The binder covers a surface of the bacterial flagellar protein FlbD where β-strands meet neighbouring loops, and where hydrophobic side chains lie among charged ones. It is an antibody Fv, examined here as a ranked series of variants. All structures and binding effects are computed estimates that experiments would have to confirm.

FlbD sequence: MINVTRLNGEPFVLNALYIEKVQALPDTTISLANGKTYFVQESVETVIQLSTDYYRNVGLIDLHAKVVDENDETN

Starting Fv: VH: EVQLVESGAEVKKPGSSVKVSCKASGYTYATLVIHWVRQAPGQGLEWMGGIYVDQGGTFYAQKFQGRVTITADESTSTAYMELSSLRSEDTAVYYCAREGDRTYTYLDVWGQGTTVTVSS VL: QSALTQPASVSGSLGQSVTISCTGTSSDSKYYGYFSWYQQHPGKAPNLMIYEDKRASGVSNRFSGSKSGNTASLTISGLQAEDEADYYCSSRLGNLRYVFGGGTKLTVL

The two are predicted to dock like this:
Amino acid sequence: MINVTRLNGEPFVLNALYIEKVQALPDTTISLANGKTYFVQESVETVIQLSTDYYRNVGLIDLHAKVVDENDETN
Amino acid sequence: EVQLVESGAEVKKPGSSVKVSCKASGYTYATLVIHWVRQAPGQGLEWMGGIYVDQGGTFYAQKFQGRVTITADESTSTAYMELSSLRSEDTAVYYCAREGDRTYTYLDVWGQGTTVTVSS
Amino acid sequence: QSALTQPASVSGSLGQSVTISCTGTSSDSKYYGYFSWYQQHPGKAPNLMIYEDKRASGVSNRFSGSKSGNTASLTISGLQAEDEADYYCSSRLGNLRYVFGGGTKLTVL
């Protein structure tokens, strides 16, 4: 979930997993895979950052296998 | 097939108000954004304002700020435009129009127009 | 006051082509969203013809649109009598706003 702002200033929460497309037309326009569209005050760049941060927090990106130290004795 | 049906013609006296309705039908999903555009006799198209129907966000042209109020009832898919302090120069056809489904950068469906006559 | 400039009138003969221009007065092309074109016959509501370079559903391929910088163009080829109408360009701006050009009356000779 990301916090975004309607054009009239009203905040709302959006499920970033459903984002299909983000474009400036010139309002920042968020199209969801379910056919819904939202116009927000945040820039396209800001929506990208918020979404990327969300994806990292829920483990969708930047997951790394642990590096196993030579001294680990566990199997 | 999306349709916009506007309320009937109105004759008003100067200083009064008019409220025009715009009902959307054939709508199945997607966000509904309704705009109001007027046209005085022999004149061009003039954008007045718009509303994001399911969420109530409104924006107005500077010229009409303070005289126009745009509202919506999501449960009936109906938008309303009220213009107050009417003058003879407000005599015009008032159109509602919606933004295109999925792209939202053009007005793809227009109502039939509501003639408002302001006579002294 | 319109921020989009169109010629007041254009004319052409049956079978010819005409181009109607629409120029934004802002020097920053990012100020304008997509351009769109509307045809209006007397006594009728406007009809969407073109959005950017695409035709609206049911619009003849004689109609085409293009854009260069802040100038959009509507070209009508193979002019027919029914093309005689008023034509308006429009652009979407920020905060749901639209602006319309002043309109162009097309006369088919």

Numbering is sequential along each chain. Binder residues are marked VH or VL, and unmarked residues belong to FlbD. The VH loops meet strand residues R6 and K36 to F39, while both chains reach the loops carrying L7 and L25 to D27. Each step mutates the template, meaning the best design so far, and is compared with it.

## Step 1: VL Y31W

The VL Y31W change in CDR-L1 is predicted to be neutral for binding. Tyrosine makes no consistent contact, whereas the larger tryptophan rests against P26. Aromatic rings often pair well with proline, but this contact brings no evident benefit, and the template stays the same.

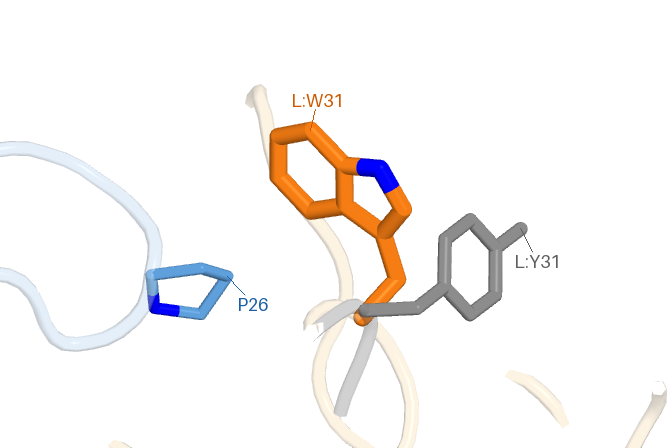
VL Y31W is shown beside P26, with the old side chain gray, the new one orange and the target blue. Each close-up shows one of several predicted models, with close polar atoms joined by dashes; only those that persist from model to model count as bonds in the text.

## Step 2: VL L96Y

Compared with the template, the binder carrying VL L96Y in CDR-L3 shows a predicted loss of affinity. Leucine lies against L7 and F39 while its backbone hydrogen-bonds to D27. Tyrosine may suit this hydrophobic site less well, although the variant cannot be placed reliably. Leucine is retained.

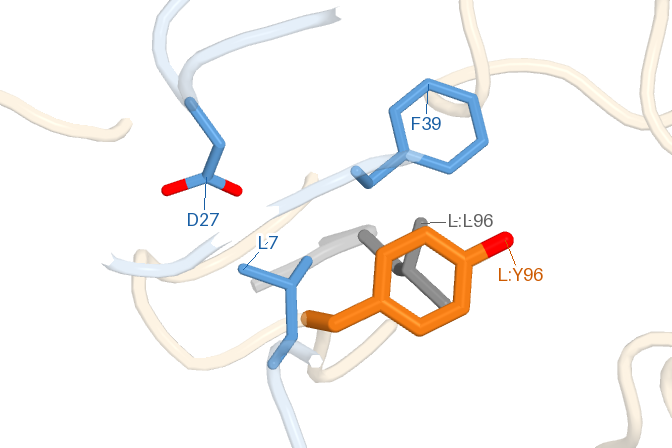
VL L96Y is shown with L7, D27 and F39.

## Step 3: VH Q55N

For VH Q55N in CDR-H2, the predicted outcome is a loss of affinity. Glutamine hydrogen-bonds to R6 and lies against R6 and Y38. Asparagine is one methylene shorter and may fit them less well, but its modelled position is uncertain. The template is unchanged.

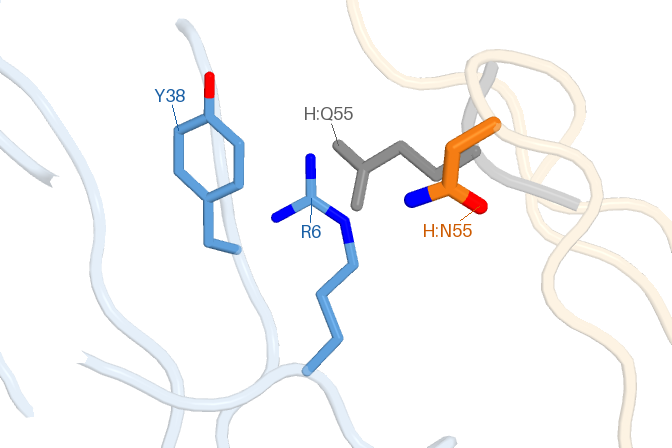
VH Q55N is shown near R6 and Y38, with the variant laid onto the template's pose.

## Step 4: VH R102E and VH Y104H

VH R102E and VH Y104H, both in CDR-H3, produce tighter predicted binding than the template. Arginine has no consistent partner, whereas glutamate grazes K21, plausibly offering a better charge match. Histidine keeps tyrosine's packing against T37 and F39 but lacks its hydrogen bond to T37 here. Neither mutation can be credited alone, and both enter the template.

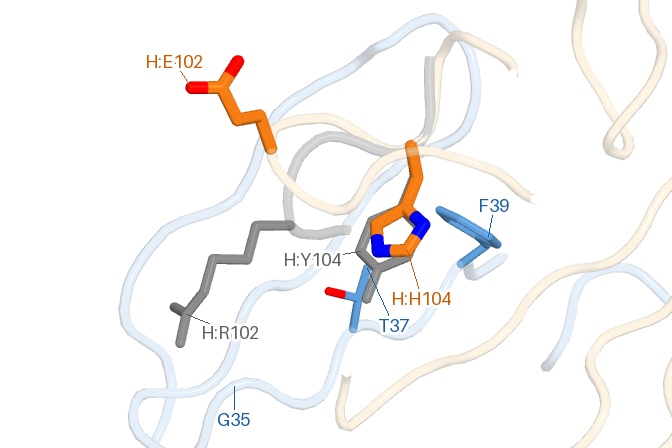
VH Y104H and VH R102E are shown with G35, T37 and F39.

## Step 5: VH T103Q and VL L96Y

Combining VH T103Q in CDR-H3 with VL L96Y is predicted to hurt binding. Threonine sits against L25, which the longer glutamine only brushes. Tyrosine preserves leucine's contacts with L7, F39 and D27, yet is unfavorable alone in step 2, so reduced L25 packing need not be the cause. Neither mutation is kept.

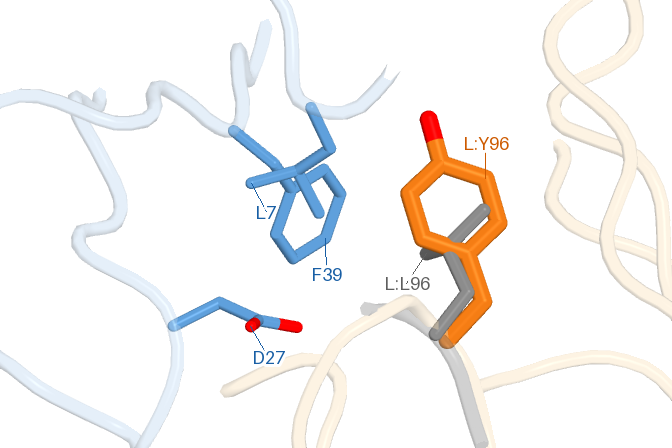
VL L96Y is shown among L7, D27 and F39.

## Step 6: VH E102F

Relative to the template, the binder carrying VH E102F in CDR-H3 shows a computed loss of affinity. Glutamate's light contact with K21 disappears, and phenylalanine finds no lasting partner. This suggests that an acid near the lysine is more useful than a hydrophobic ring. Glutamate stays.

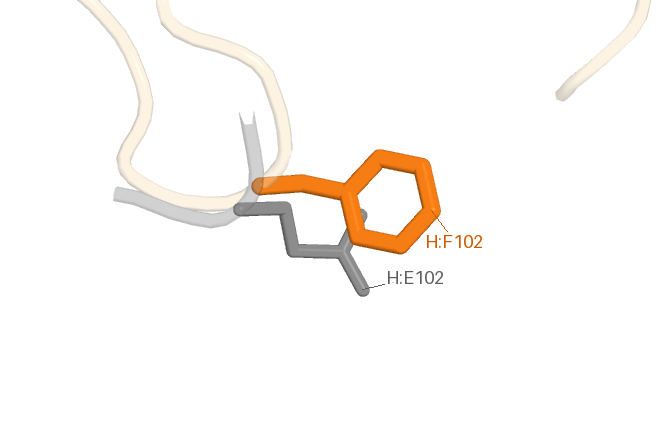
VH E102F is shown with no target residue close enough to draw.

## Step 7: VL R92F

For VL R92F in CDR-L3, the prediction is lower affinity. Phenylalanine trades arginine's salt bridge with D27 for packing against L25 and P26. Nearby VL L96 also loses its contacts with L7, F39 and D27, suggesting that the disturbance spreads along the loop. The mutation is dropped.

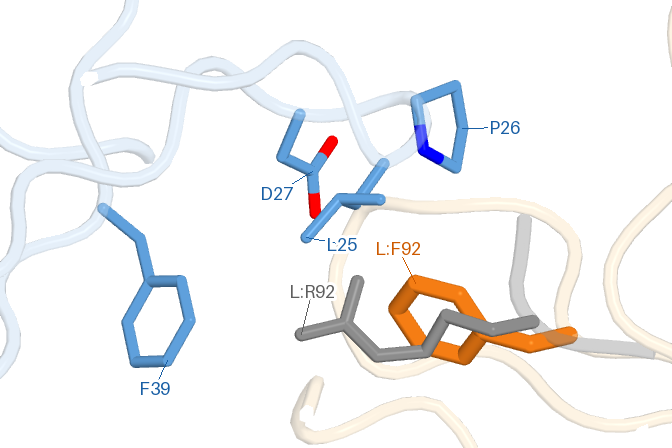
VL R92F is shown with L25, P26, D27 and F39.

## Step 8: VL Y32F and VL R92K

VL Y32F in CDR-L1 and VL R92K together give predicted binding equivalent to the template's. Neither ring at VL 32 engages FlbD consistently. Lysine skims L25, P26 and F39 without reproducing the D27 salt bridge, so a positive charge in this neighbourhood may be sufficient. The template remains as it is.

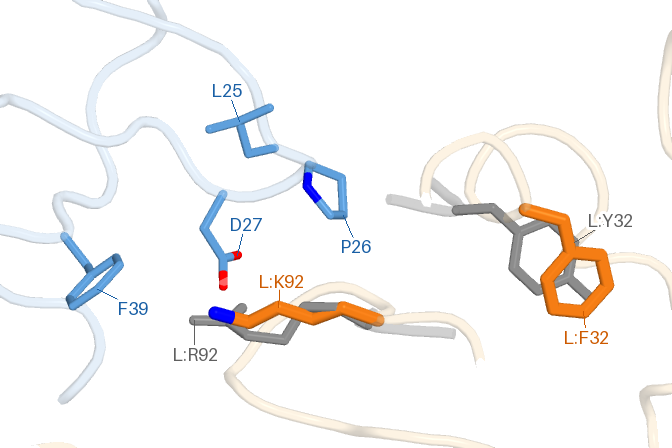
VL R92K and VL Y32F are shown with L25, P26, D27 and F39.

## Step 9: VH T103V and VL R92T

Pairing VH T103V with VL R92T is predicted to hurt binding severely. In the template, these CDR3 positions supply packing against L25 and the salt bridge to D27, respectively. Removal of the positive charge is a plausible cause, but the variant has no dependable pose and the two effects cannot be separated. Both mutations are discarded.

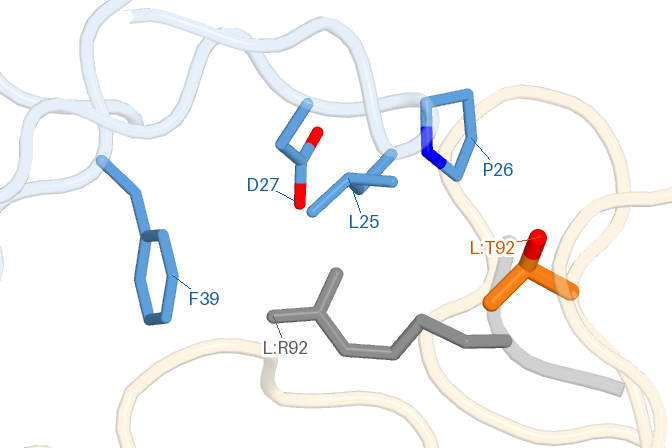
VL R92T is shown near L25, P26, D27 and F39, with the variant laid onto the template's pose.

## Step 10: VH T31W and VL Y31F

Against the template, the binder carrying VH T31W in CDR-H1 and VL Y31F shows a large predicted loss of affinity. VH T31 sits against T37 and hydrogen-bonds to its backbone, while VL Y31 only grazes P26. A bulky tryptophan may be unable to sit so close to the strand, though the variant's geometry is unresolved and neither mutation is isolated. The template stands.

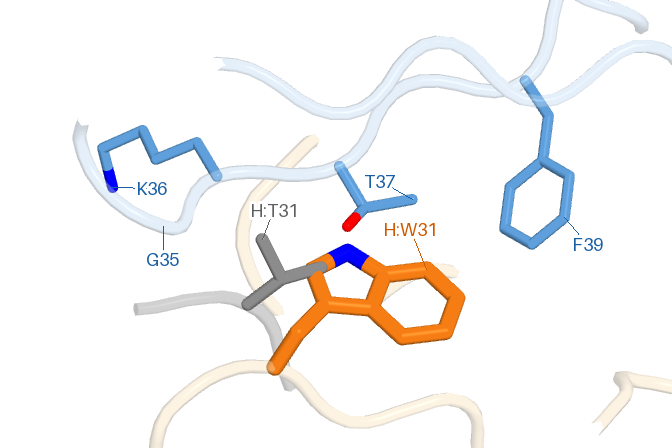
VH T31W is shown with G35, K36, T37 and F39.

## Step 11: VH Q55P and VL N95G

For VH Q55P with VL N95G in CDR-L3, the predicted outcome is no appreciable change in affinity. Proline gives up the hydrogen bond to R6 but still lies against R6 and Y38, hinting that fit matters more here than an amide. Glycine preserves the bond to D27, which needs only the binder's backbone. Neither is carried forward.

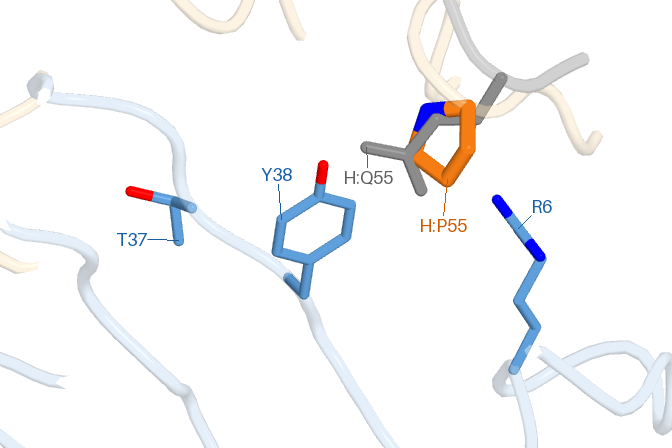
VH Q55P is shown with R6, T37 and Y38.

## Step 12: VL R92Q

VL R92Q produces much looser predicted binding than the template. Glutamine is polar but uncharged, so it cannot replace arginine's salt bridge with D27. Although its contacts cannot be assigned with confidence, this single mutation strengthens the inference that the site favors a positive charge. Arginine stays.

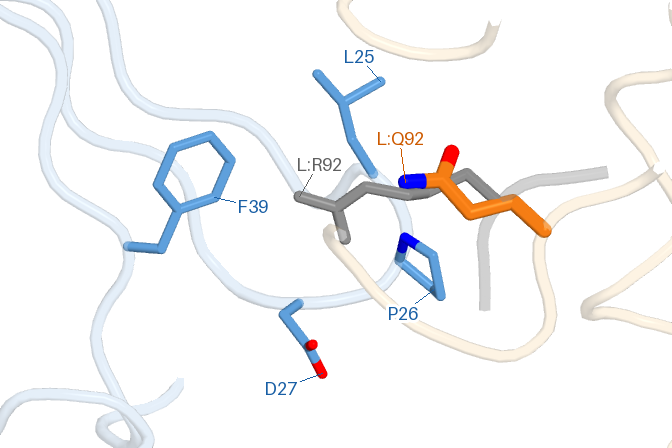
VL R92Q is shown with L25, P26, D27 and F39.

## Step 13: VH Y52I

The VH Y52I change in CDR-H2 is predicted to help binding greatly. Isoleucine maintains the packing against F39 but loses tyrosine's hydrogen bond to the T37 backbone, which VH Q55 now supplies. A compact hydrophobic side chain may fit F39 better while leaving its neighbour room to reach the strand. This variant becomes the template.

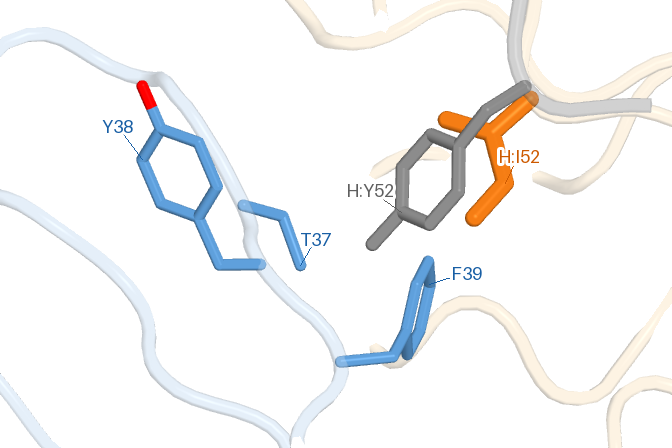
VH Y52I is shown with T37, Y38 and F39.

## Step 14: VH I52T and VH F59Y

Compared with the template, the binder carrying VH I52T and VH F59Y in CDR-H2 shows a predicted loss of affinity. Threonine still meets F39, and tyrosine adds N8 to the existing L7 contact, so the contacts alone do not explain the result. Placing hydroxyl groups beside hydrophobic target residues may be costly. Neither mutation is kept.

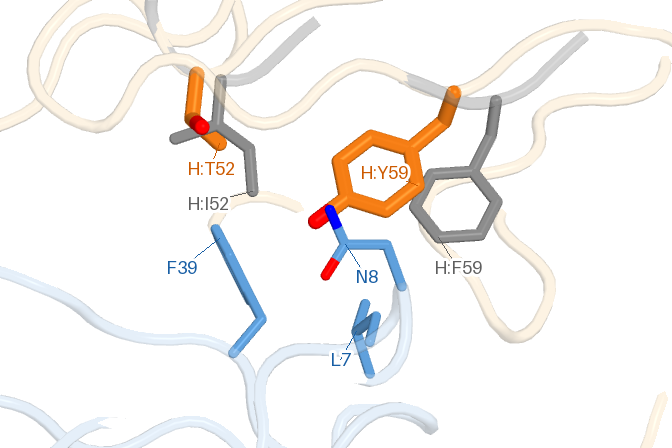
VH F59Y and VH I52T are shown with L7, N8 and F39.

## Step 15: VH G57E and VL Y31V

For VH G57E in CDR-H2 with VL Y31V, the predicted outcome is a gain of affinity. Where glycine scarcely reaches N8, glutamate rests against it and hydrogen-bonds to the backbone of L7 and N8. Valine brushes P26, where tyrosine has no consistent contact, and the VH E102 backbone gains a hydrogen bond to K21. The new polar contacts may explain the gain, but neither mutation is tested alone. Both join the template.

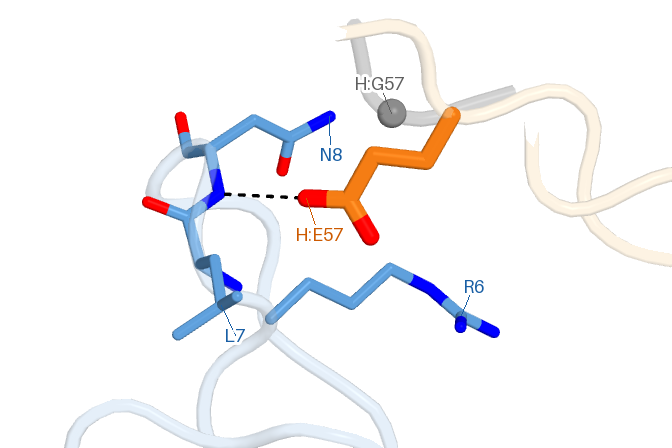
VH G57E is shown with R6, L7 and N8.

## Step 16: VL R92D and VL G94L

VL R92D and VL G94L in CDR-L3 produce looser predicted binding than the template. Aspartate reverses the charge, forfeits the D27 salt bridge and only skims L25 and P26. The bond from VH E102 to K21 also disappears. Leucine meets P26 and D27 more fully than glycine does, apparently without compensating. The template is unchanged.

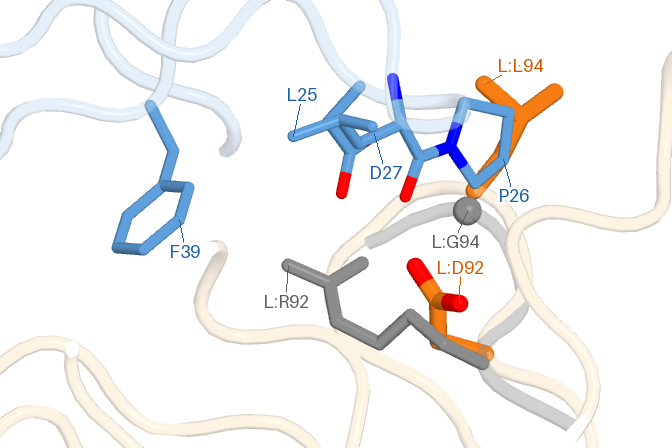
VL R92D and VL G94L are shown with L25, P26, D27 and F39.

## Step 17: VL R92H and VL N95D

Combining VL R92H with VL N95D is predicted to hurt binding. Histidine, usually uncharged, lies against P26 without a salt bridge to D27. Aspartate keeps the backbone bond to D27 but brings a like charge close to it, probably adding repulsion.

Contacts also shift in the other chain. VH E57 meets R6, VH E74 forms a salt bridge with K36, and VH H104 gains a backbone bond to L25 while losing its T37 packing. VH E102 loses its bond to K21, and VH T103 its packing against L25. Neither mutation is kept.

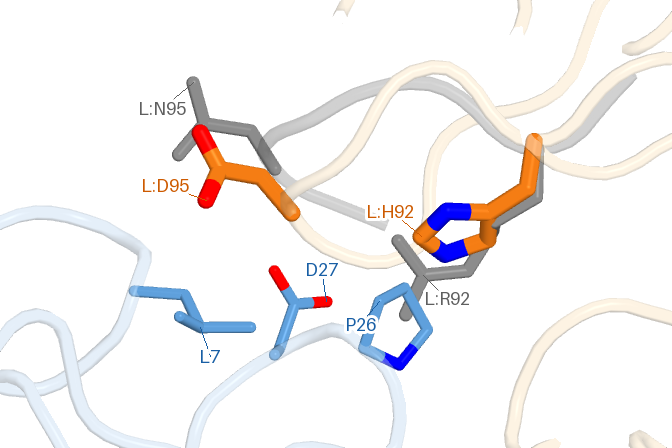
VL R92H and VL N95D are shown with L7, P26 and D27, with the template laid onto the variant's pose.

## Final design

The best design is the variant from step 15. It carries VH Y52I, VH G57E, VH R102E, VH Y104H and VL Y31V, and is predicted to bind far better than the starting Fv, with a confidently modelled interface.

Final Fv: VH: EVQLVESGAEVKKPGSSVKVSCKASGYTYATLVIHWVRQAPGQGLEWMGGIIVDQGETFYAQKFQGRVTITADESTSTAYMELSSLRSEDTAVYYCAREGDETHTYLDVWGQGTTVTVSS VL: QSALTQPASVSGSLGQSVTISCTGTSSDSKVYGYFSWYQQHPGKAPNLMIYEDKRASGVSNRFSGSKSGNTASLTISGLQAEDEADYYCSSRLGNLRYVFGGGTKLTVL

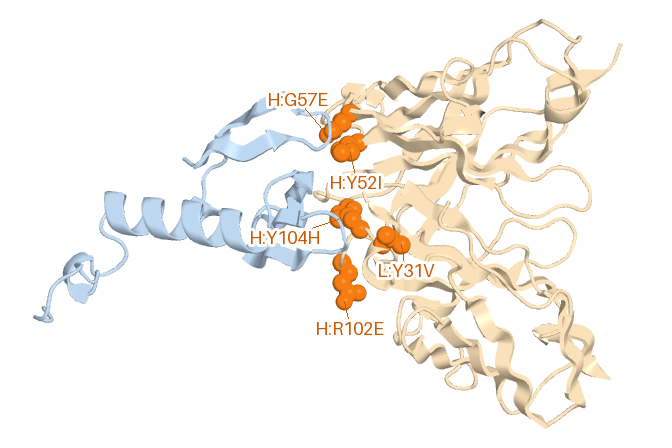
The final complex is shown with FlbD pale blue, the binder pale orange and side chains that differ from the start as orange spheres.

## What FlbD asks of a binder

The predictions favor hydrophobic side chains against F39 and L7, supplied by VH V33, VH I52, VH F59 and VL L96. Isoleucine at VH 52 has the clearest individual support. L25 is covered by VH T103, VH T105 and VL Y34.

Around this patch, the favored design pairs polar groups with the target's backbone: VH T31 with G35 and T37, VH Q55 with T37, and VH E57 with L7 and N8. VH Q55 also engages R6 and Y38, while VH H104 lies against T37 and F39 and, in the final model, hydrogen-bonds to T37. Charges are complementary, with VH D54 facing K36, VH E102 near K21 and VL R92 facing D27, which the backbones of VL N95 and VL L96 also hold.

The predictions argue most consistently against removing the positive charge at VL 92. They also disfavor tyrosine at VL 96, asparagine at VH 55 and phenylalanine at VH 102. On the weaker evidence of paired mutations, they discourage bulk at VH 31, added hydroxyls over the hydrophobic patch and an acid beside D27.